Engineer: The target is the 16S rRNA (guanine(966)-N(2))-methyltransferase RsmD from Spirochaetales: MRITGGQYRGRTVFCPKGEIRPAMDRMRTSLFSILGSLDGLSFLDLFSGSGLVAIEAASRGALELDLVEKDFGKKATILRNLSWVEQTARLHMADVRVFLKRAERRWDLIYADPPFPMEGKLEILELVDKKGLLSPGGSLLMHYPGEETYPEKVGALNRYDFRTYGRSHVVFYKTED

The starting minibinder is: MTYSFVVRLPSALVEAKREEGSEEARAADEEIRETLRDLFEIHRELAKDAPAPPLSIEVKRVDGGRDIELDVRMEVID

In silico complex, binder last:
Amino acid sequence: MRITGGQYRGRTVFCPKGEIRPAMDRMRTSLFSILGSLDGLSFLDLFSGSGLVAIEAASRGALELDLVEKDFGKKATILRNLSWVEQTARLHMADVRVFLKRAERRWDLIYADPPFPMEGKLEILELVDKKGLLSPGGSLLMHYPGEETYPEKVGALNRYDFRTYGRSHVVFYKTED
Amino acid sequence: MTYSFVVRLPSALVEAKREEGSEEARAADEEIRETLRDLFEIHRELAKDAPAPPLSIEVKRVDGGRDIELDVRMEVID
Repeated sequence: MRITGGQYRGRTVFCPKGEIRPAMDRMRTSLFSILGSLDGLSFLDLFSGSGLVAIEAASRGALELDLVEKDFGKKATILRNLSWVEQTARLHMADVRVFLKRAERRWDLIYADPPFPMEGKLEILELVDKKGLLSPGGSLLMHYPGEETYPEKVGALNRYDFRTYGRSHVVFYKTED
Repeated sequence: MTYSFVVRLPSALVEAKREEGSEEARAADEEIRETLRDLFEIHRELAKDAPAPPLSIEVKRVDGGRDIELDVRMEVID
């Protein structure tokens, strides 16, 4: 897969077999166009996979990257992809829910891409809210299958946008001021 | 308990494109695994009787980009 814009445009990110989906290029391009410049922002990539989304964020100015992925089989690939990224990058090999329960900082942009068959995706949103992990003015995005629906409000998180890319749907949340 | 240590890998070893299944690809994979051996062995041992402890790796480019440095932390709880 290739980075779609920003300072790393055209750079190759190695994706494990089974993570390659051509429609995802259009979704990533659209999402980052909607988000605009990420200069100086902190980015948290939940269920990061290859790190592709986090590197897209870095390419558009994100200063700090935190990637969470529990599959140790992906470790070498993710480290390979991060090896040429100039921004500060941290790979957390952990279950996302465990990571979120232990997190003690905030991020400006949080992206969650749970496996489509995973049950209890709402818990991810609830943990981000309960732990106060989203910076003021920040955004939490979650990618999910179109067969599912997610609430307009999760605690202090308010849904403010919703985008569709075929069966791939993305909700956007921000905190109340 | 926290385990902390630093691992260094040549950037060329990690970044080079190799044909899948080739002798070169297998040799590179083996060298990467051997360089990370202690990390993998410690983490595997800590996980055998419980859920794997969180493993955090900060990735930095050093020596003018010739090497990558991995600052590794593992938190063992209980």

Analyst: Every structure and outcome here comes from a computed prediction, not an experiment.

Engineer: What happens if the binder's leucine 55 goes to isoleucine and arginine 61 to phenylalanine?

Analyst: Predicted binding is weaker, so the starting design remains the parent. Leu55 lies against the target's Phe72 and Met93, pairing backbones with Met93. On the same strand, Arg61 touches the target's Ser83 and Trp84 and hydrogen-bonds to the Ser83 backbone, which a phenylalanine side chain cannot do. The mutant has no reliable placement, and either mutation could be responsible.

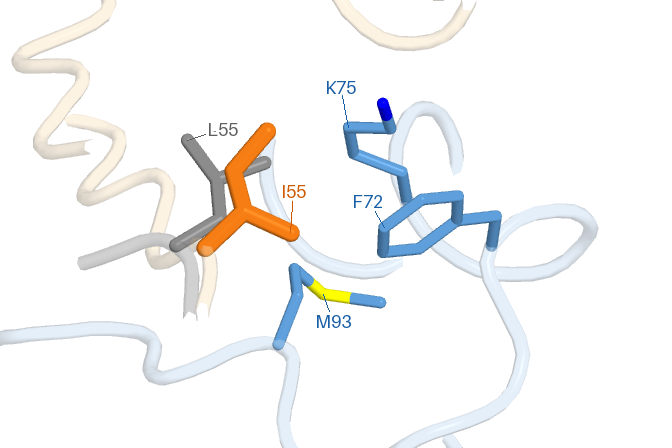
Leucine 55 to isoleucine, overlaid on the parent's pose near target Phe72, Lys75 and Met93, with the old side chain gray, the new orange and target residues blue. Throughout, dashed lines are the polar contacts of just the one model drawn; a bond that most other predictions lack is treated as absent in the text.

Engineer: What about arginine 26 to glutamate with proline 54 to isoleucine?

Analyst: This design scores above the parent and replaces it. Helix position 26 has no lasting target contact either way. On the strand, Pro54 touches only the target's Arg102, while Ile54 also reaches Ala94 and Val98. Better hydrophobic coverage is a plausible cause, though untested alone. The binder's Glu20 and Ala25 also gain hydrogen bonds, to the target's Cys15 and Arg80 respectively.

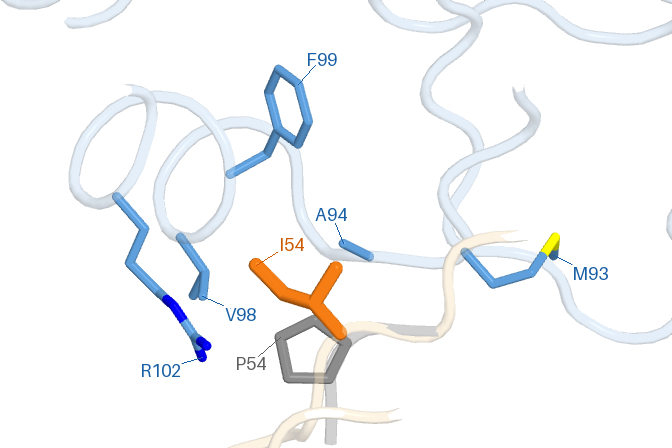
Proline 54 to isoleucine, beside target Ala94, Val98 and Arg102.

Engineer: And glutamate 20 to leucine with isoleucine 68 to threonine?

Analyst: Together they are predicted to destabilize the complex, and neither is kept. The parent's loop residue Glu20 touches the target's Phe14 and hydrogen-bonds to the Cys15 backbone, while strand residue Ile68 rests on the target's Ser83. Leucine cannot make that bond and threonine offers less nonpolar surface, but the mutant's pose is too uncertain to show which matters.

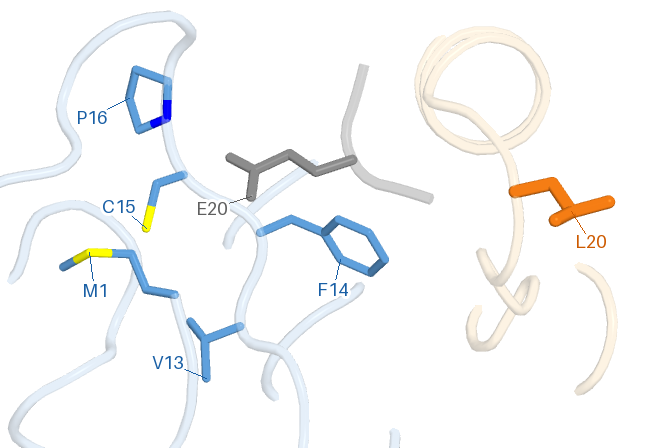
Glutamate 20 to leucine, overlaid on the parent's pose near target Phe14 and Cys15.

Engineer: How about phenylalanine 40 to glutamine, histidine 43 to methionine and glutamate 69 to glutamine?

Analyst: Predicted binding is stronger, making this the parent. On the helix, Gln40 only grazes the target's Lys75, as Phe40 does, and Met43 takes over the histidine's contact with the target's Phe72. Strand position 69 stays out of contact. Methionine may suit that aromatic ring, but such similar contacts don't explain the gain.

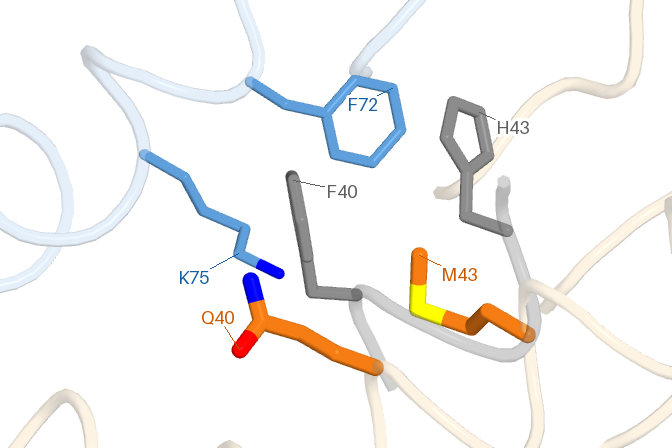
Phenylalanine 40 to glutamine and histidine 43 to methionine, near target Phe72 and Lys75.

Engineer: What does alanine 52 to glutamate do?

Analyst: It scores about level with the parent, which stays. Both strand residues touch the target's Val98 and hydrogen-bond to its Arg102 through their backbone. The added charge forms no salt bridge with that arginine.

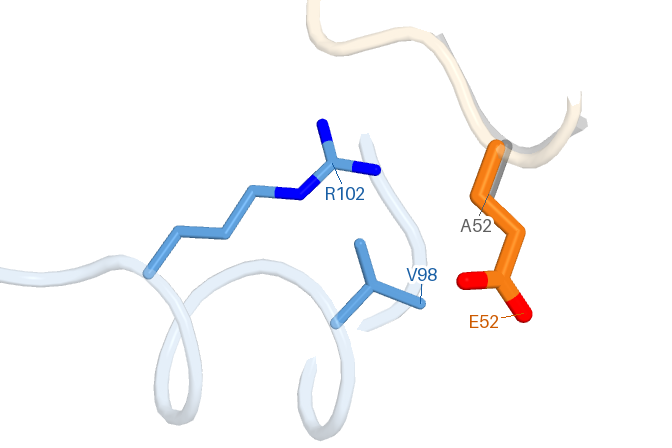
Alanine 52 to glutamate, beside target Val98 and Arg102.

Engineer: And glutamine 40 back to phenylalanine?

Analyst: That mutation is predicted to stabilize the complex and is carried forward. Where Gln40 brushes the target's Lys75, Phe40 settles against it, probably using the lysine's nonpolar stem. Along the same helix, the binder's Asp29 gains contact with target Ala76 and Thr77, and its Ile32 with target Arg80. So glutamine probably wasn't behind the earlier gain.

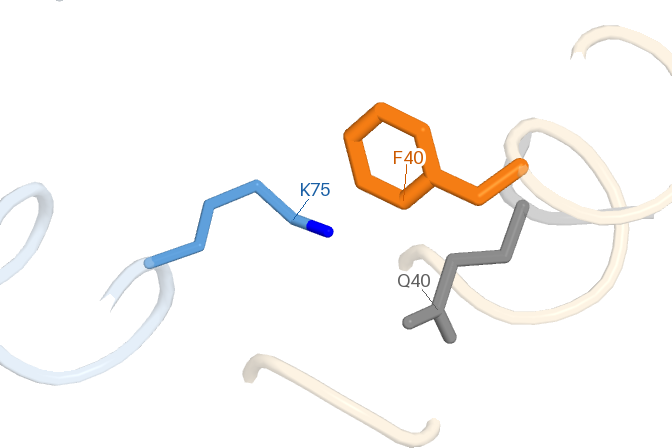
Glutamine 40 to phenylalanine, beside target Lys75.

Engineer: What about isoleucine 32 to methionine with phenylalanine 40 to leucine?

Analyst: The design scores below the parent and is dropped. Met32 keeps the target's Ala76 but trades Arg80 for Leu79, and Leu40 touches the target's Phe72 as well as Lys75. The binder's Asp29 loses Ala76 and Thr77, suggesting that the helix sits less well, through either mutation or both.

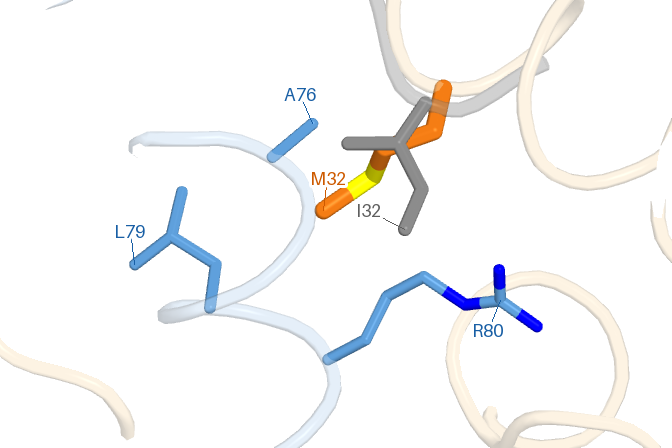
Isoleucine 32 to methionine, near target Ala76, Leu79 and Arg80.

Engineer: Suppose alanine 16 goes to valine and proline 53 to phenylalanine.

Analyst: Predicted binding is stronger, and this becomes the parent. In the loop, Ala16 has no persistent contact, whereas Val16 meets the target's Phe14 and Arg80. On the strand, Pro53 skims the target's Met93 and Arg102, while Phe53 lies against its Phe72. Both add nonpolar contact with an aromatic ring, so either may contribute.

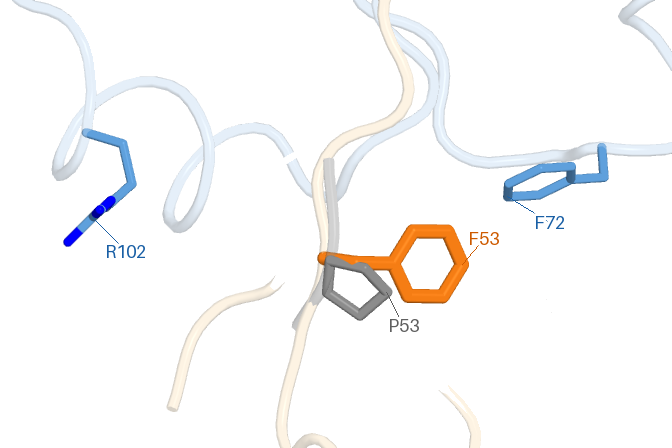
Proline 53 to phenylalanine, near target Phe72 and Arg102.

Engineer: And leucine 36 to threonine with valine 59 to tryptophan?

Analyst: This scores far below the parent, so we discard it. Helix position 36 only swaps a faint contact with the target's Leu79 for one with Lys75. Trp59 still touches the target's Leu82 but loses the valine's backbone hydrogen bond with Ala89. The bulky ring may pry the paired strands apart, though Thr36 could also weaken the binder's core.

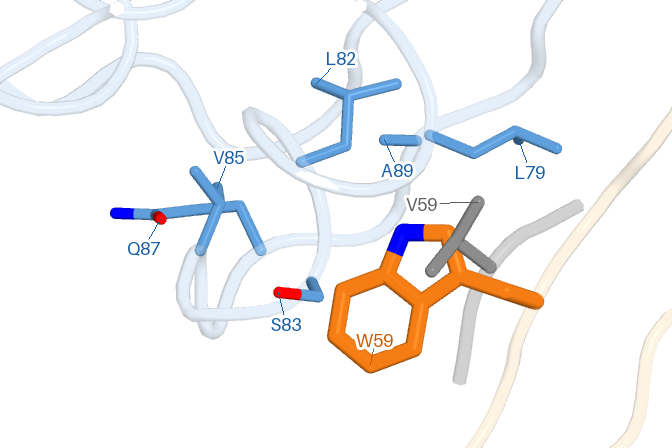
Valine 59 to tryptophan, near target Leu82 and Ala89.

Engineer: How do serine 22 to glutamate and phenylalanine 40 to glutamate fare?

Analyst: They are predicted to stabilize the complex, giving a new parent. Glu40 replaces the ring's contact with a salt bridge to the target's Lys75. Also on the helix, Glu22 just reaches the target's Lys17, where serine has no regular contact. Charge pairing is the likely benefit, although the mutations aren't separated. The gain comes despite the binder's Glu20 losing its contacts and its Arg18 nearing the target's like-charged Arg2.

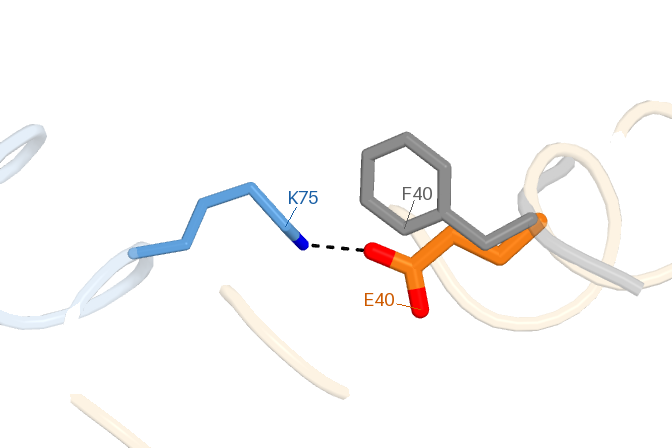
Phenylalanine 40 to glutamate, beside target Lys75.

Engineer: What about glutamate 15 to isoleucine with serine 56 to threonine?

Analyst: Predicted binding is much weaker, and the parent stands. Its loop residue Glu15 has no stable contact, but strand residue Ser56 touches and hydrogen-bonds to the target's His92. The mutant has no dependable pose, so contacts can't explain the drop.

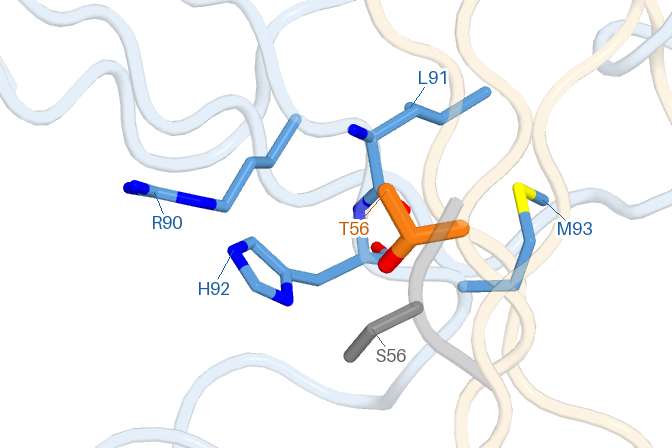
Serine 56 to threonine, overlaid on the parent's pose near target His92.

Engineer: And glutamate 15 to isoleucine with arginine 18 to proline?

Analyst: Predicted binding is essentially unchanged, so neither is adopted. Ile15 gains contact with the target's Ser83. In the same loop, Pro18 removes the like-charge encounter with target Arg2 and grazes Thr12, but the binder's Val16 loses target Arg80. Ile15 seems tolerable here, which casts suspicion on Thr56 in the previous design.

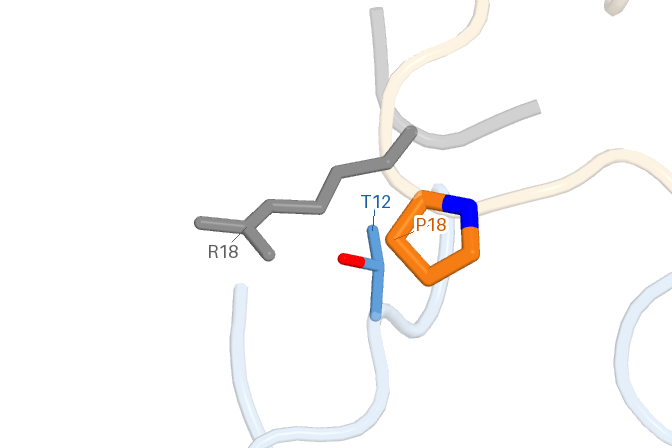
Arginine 18 to proline, near target Thr12.

Engineer: How about isoleucine 32 to methionine with arginine 61 to serine?

Analyst: That pair is predicted to destabilize the complex and is set aside. Met32 keeps the target's Ala76 and Arg80 and adds Leu79, but the short Ser61 gives up the arginine's contacts with target Ser83 and Trp84. The binder's Asp29 again loses Ala76, as in the other Met32 design, so both mutations are suspect.

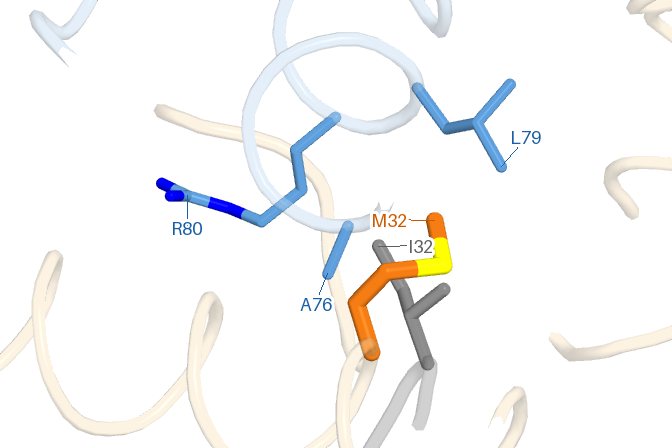
Isoleucine 32 to methionine, beside target Ala76, Leu79 and Arg80.

Engineer: What does aspartate 67 to threonine do?

Analyst: It scores roughly the same as the parent, which we keep. Neither residue at this strand position holds a target contact, consistent with the lack of effect.

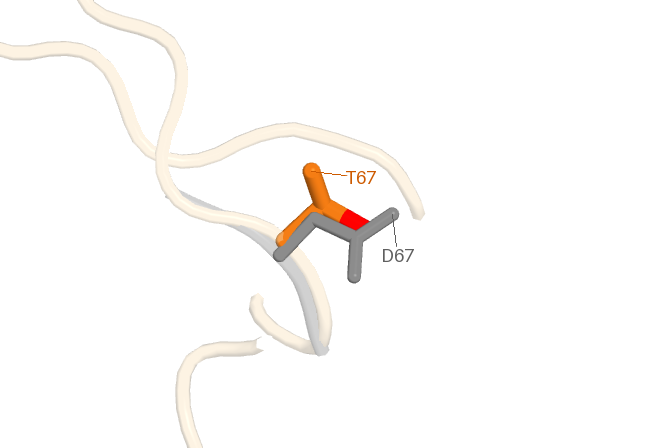
Aspartate 67 to threonine, with no target residue close enough to draw.

Engineer: And glutamate 15 to isoleucine, serine 56 to threonine and valine 72 to isoleucine?

Analyst: The design scores far below the parent and isn't kept. Of these binder positions, only 56 engages the target in the parent, at His92. The mutant cannot be placed with confidence, and enlarging strand residue 72 doesn't rescue the other mutations.

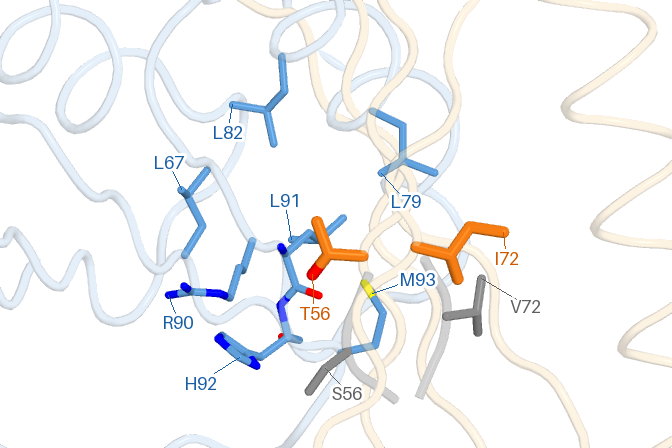
Valine 72 to isoleucine and serine 56 to threonine, overlaid on the parent's pose near target Leu79, Leu82 and His92.

Engineer: What about alanine 12 to glutamate, glutamate 15 to isoleucine and serine 56 to threonine?

Analyst: Predicted binding is far weaker, leaving the parent in place. Loop residue Glu12, like the alanine, makes no lasting contact, and Ile15 brushes the target's Ser83. Thr56 keeps the serine's contact and hydrogen bond with His92, while the binder's Asp29 loses target Ala76 and its Ile32 loses Arg80. Every Thr56 design drops sharply, but all include Ile15, and the local contacts don't show why an extra methyl group would hurt.

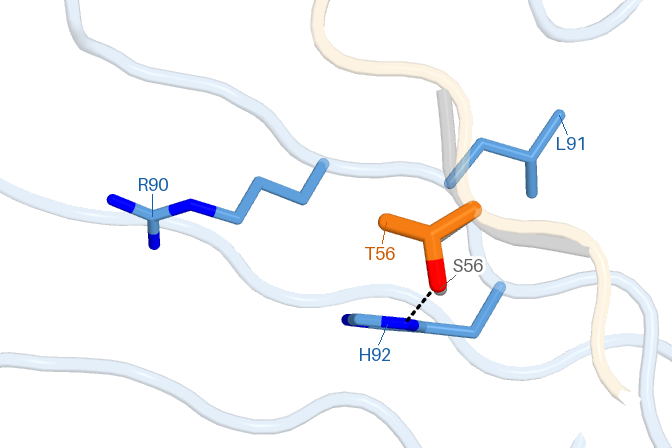
Serine 56 to threonine, beside target Arg90, Leu91 and His92.

Engineer: And glutamate 40 back to phenylalanine with phenylalanine 53 back to proline?

Analyst: This scores below the parent and is dropped. Phe40 touches the target's Lys75 without the salt bridge, and Pro53 gives up target Phe72 for glancing contacts with Met93 and Arg102. The binder's Glu75 also loses its salt bridge to Arg102. That supports Glu40 and Phe53 as a pair, without dividing the credit.

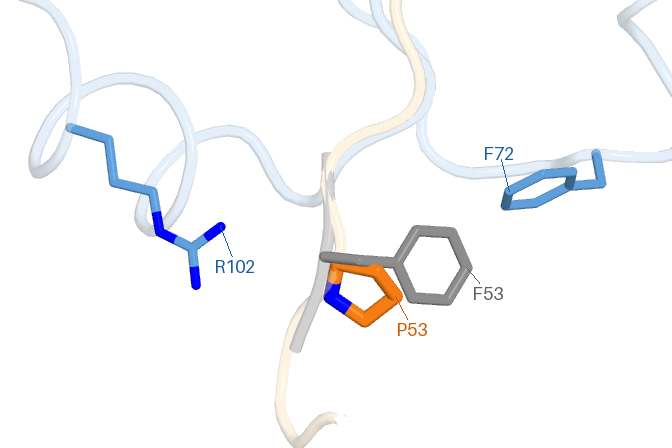
Phenylalanine 53 to proline, near target Phe72 and Arg102.

Engineer: Which design is best overall?

Analyst: The parent that introduced Glu22 and Glu40, which also carries Val16, Glu26, Met43, Phe53, Ile54 and Gln69. It scores far above the start, with a confidently predicted interface: MTYSFVVRLPSALVEVKREEGEEEAEAADEEIRETLRDLEEIMRELAKDAPAFILSIEVKRVDGGRDIQLDVRMEVID

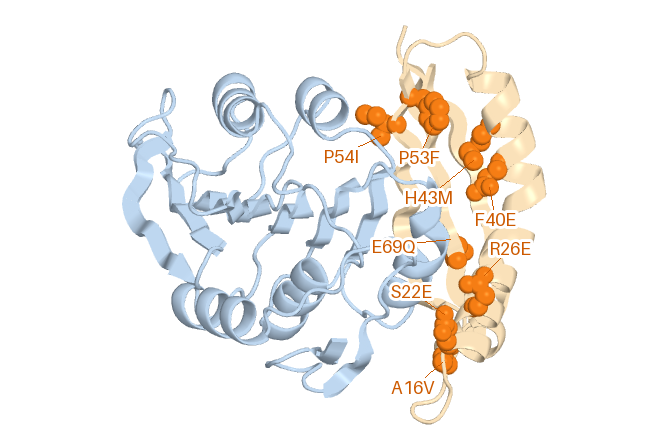
The final complex, with the target pale blue, the binder pale orange and side chains that differ from the start as orange spheres.

Engineer: What does this target want from a binder?

Analyst: The predictions favor a strand whose Leu55, Ile57 and Val59 pair backbones with target Met93, Leu91 and Ala89 while covering Phe72, Leu79 and Leu82. Alongside, they favor an aromatic ring at binder position 53 for target Phe72, a branched hydrophobe at 54 for Ala94 and Val98, serine at 56 for His92, and a long arginine at 61 for Ser83 and Trp84.

Acidic side chains suit the target's positive charges: binder Asp29 pairs with Arg80, Glu40 with Lys75, Glu58 with Arg90 and Glu75 with Arg102. Branched hydrophobes at binder positions 16 and 32 flank target Arg80.

The predictions most disfavor designs with tryptophan at binder position 59 or threonine at 56, and more mildly those with methionine at 32 or replacements for Leu55 or Arg61, though each appears only alongside other mutations.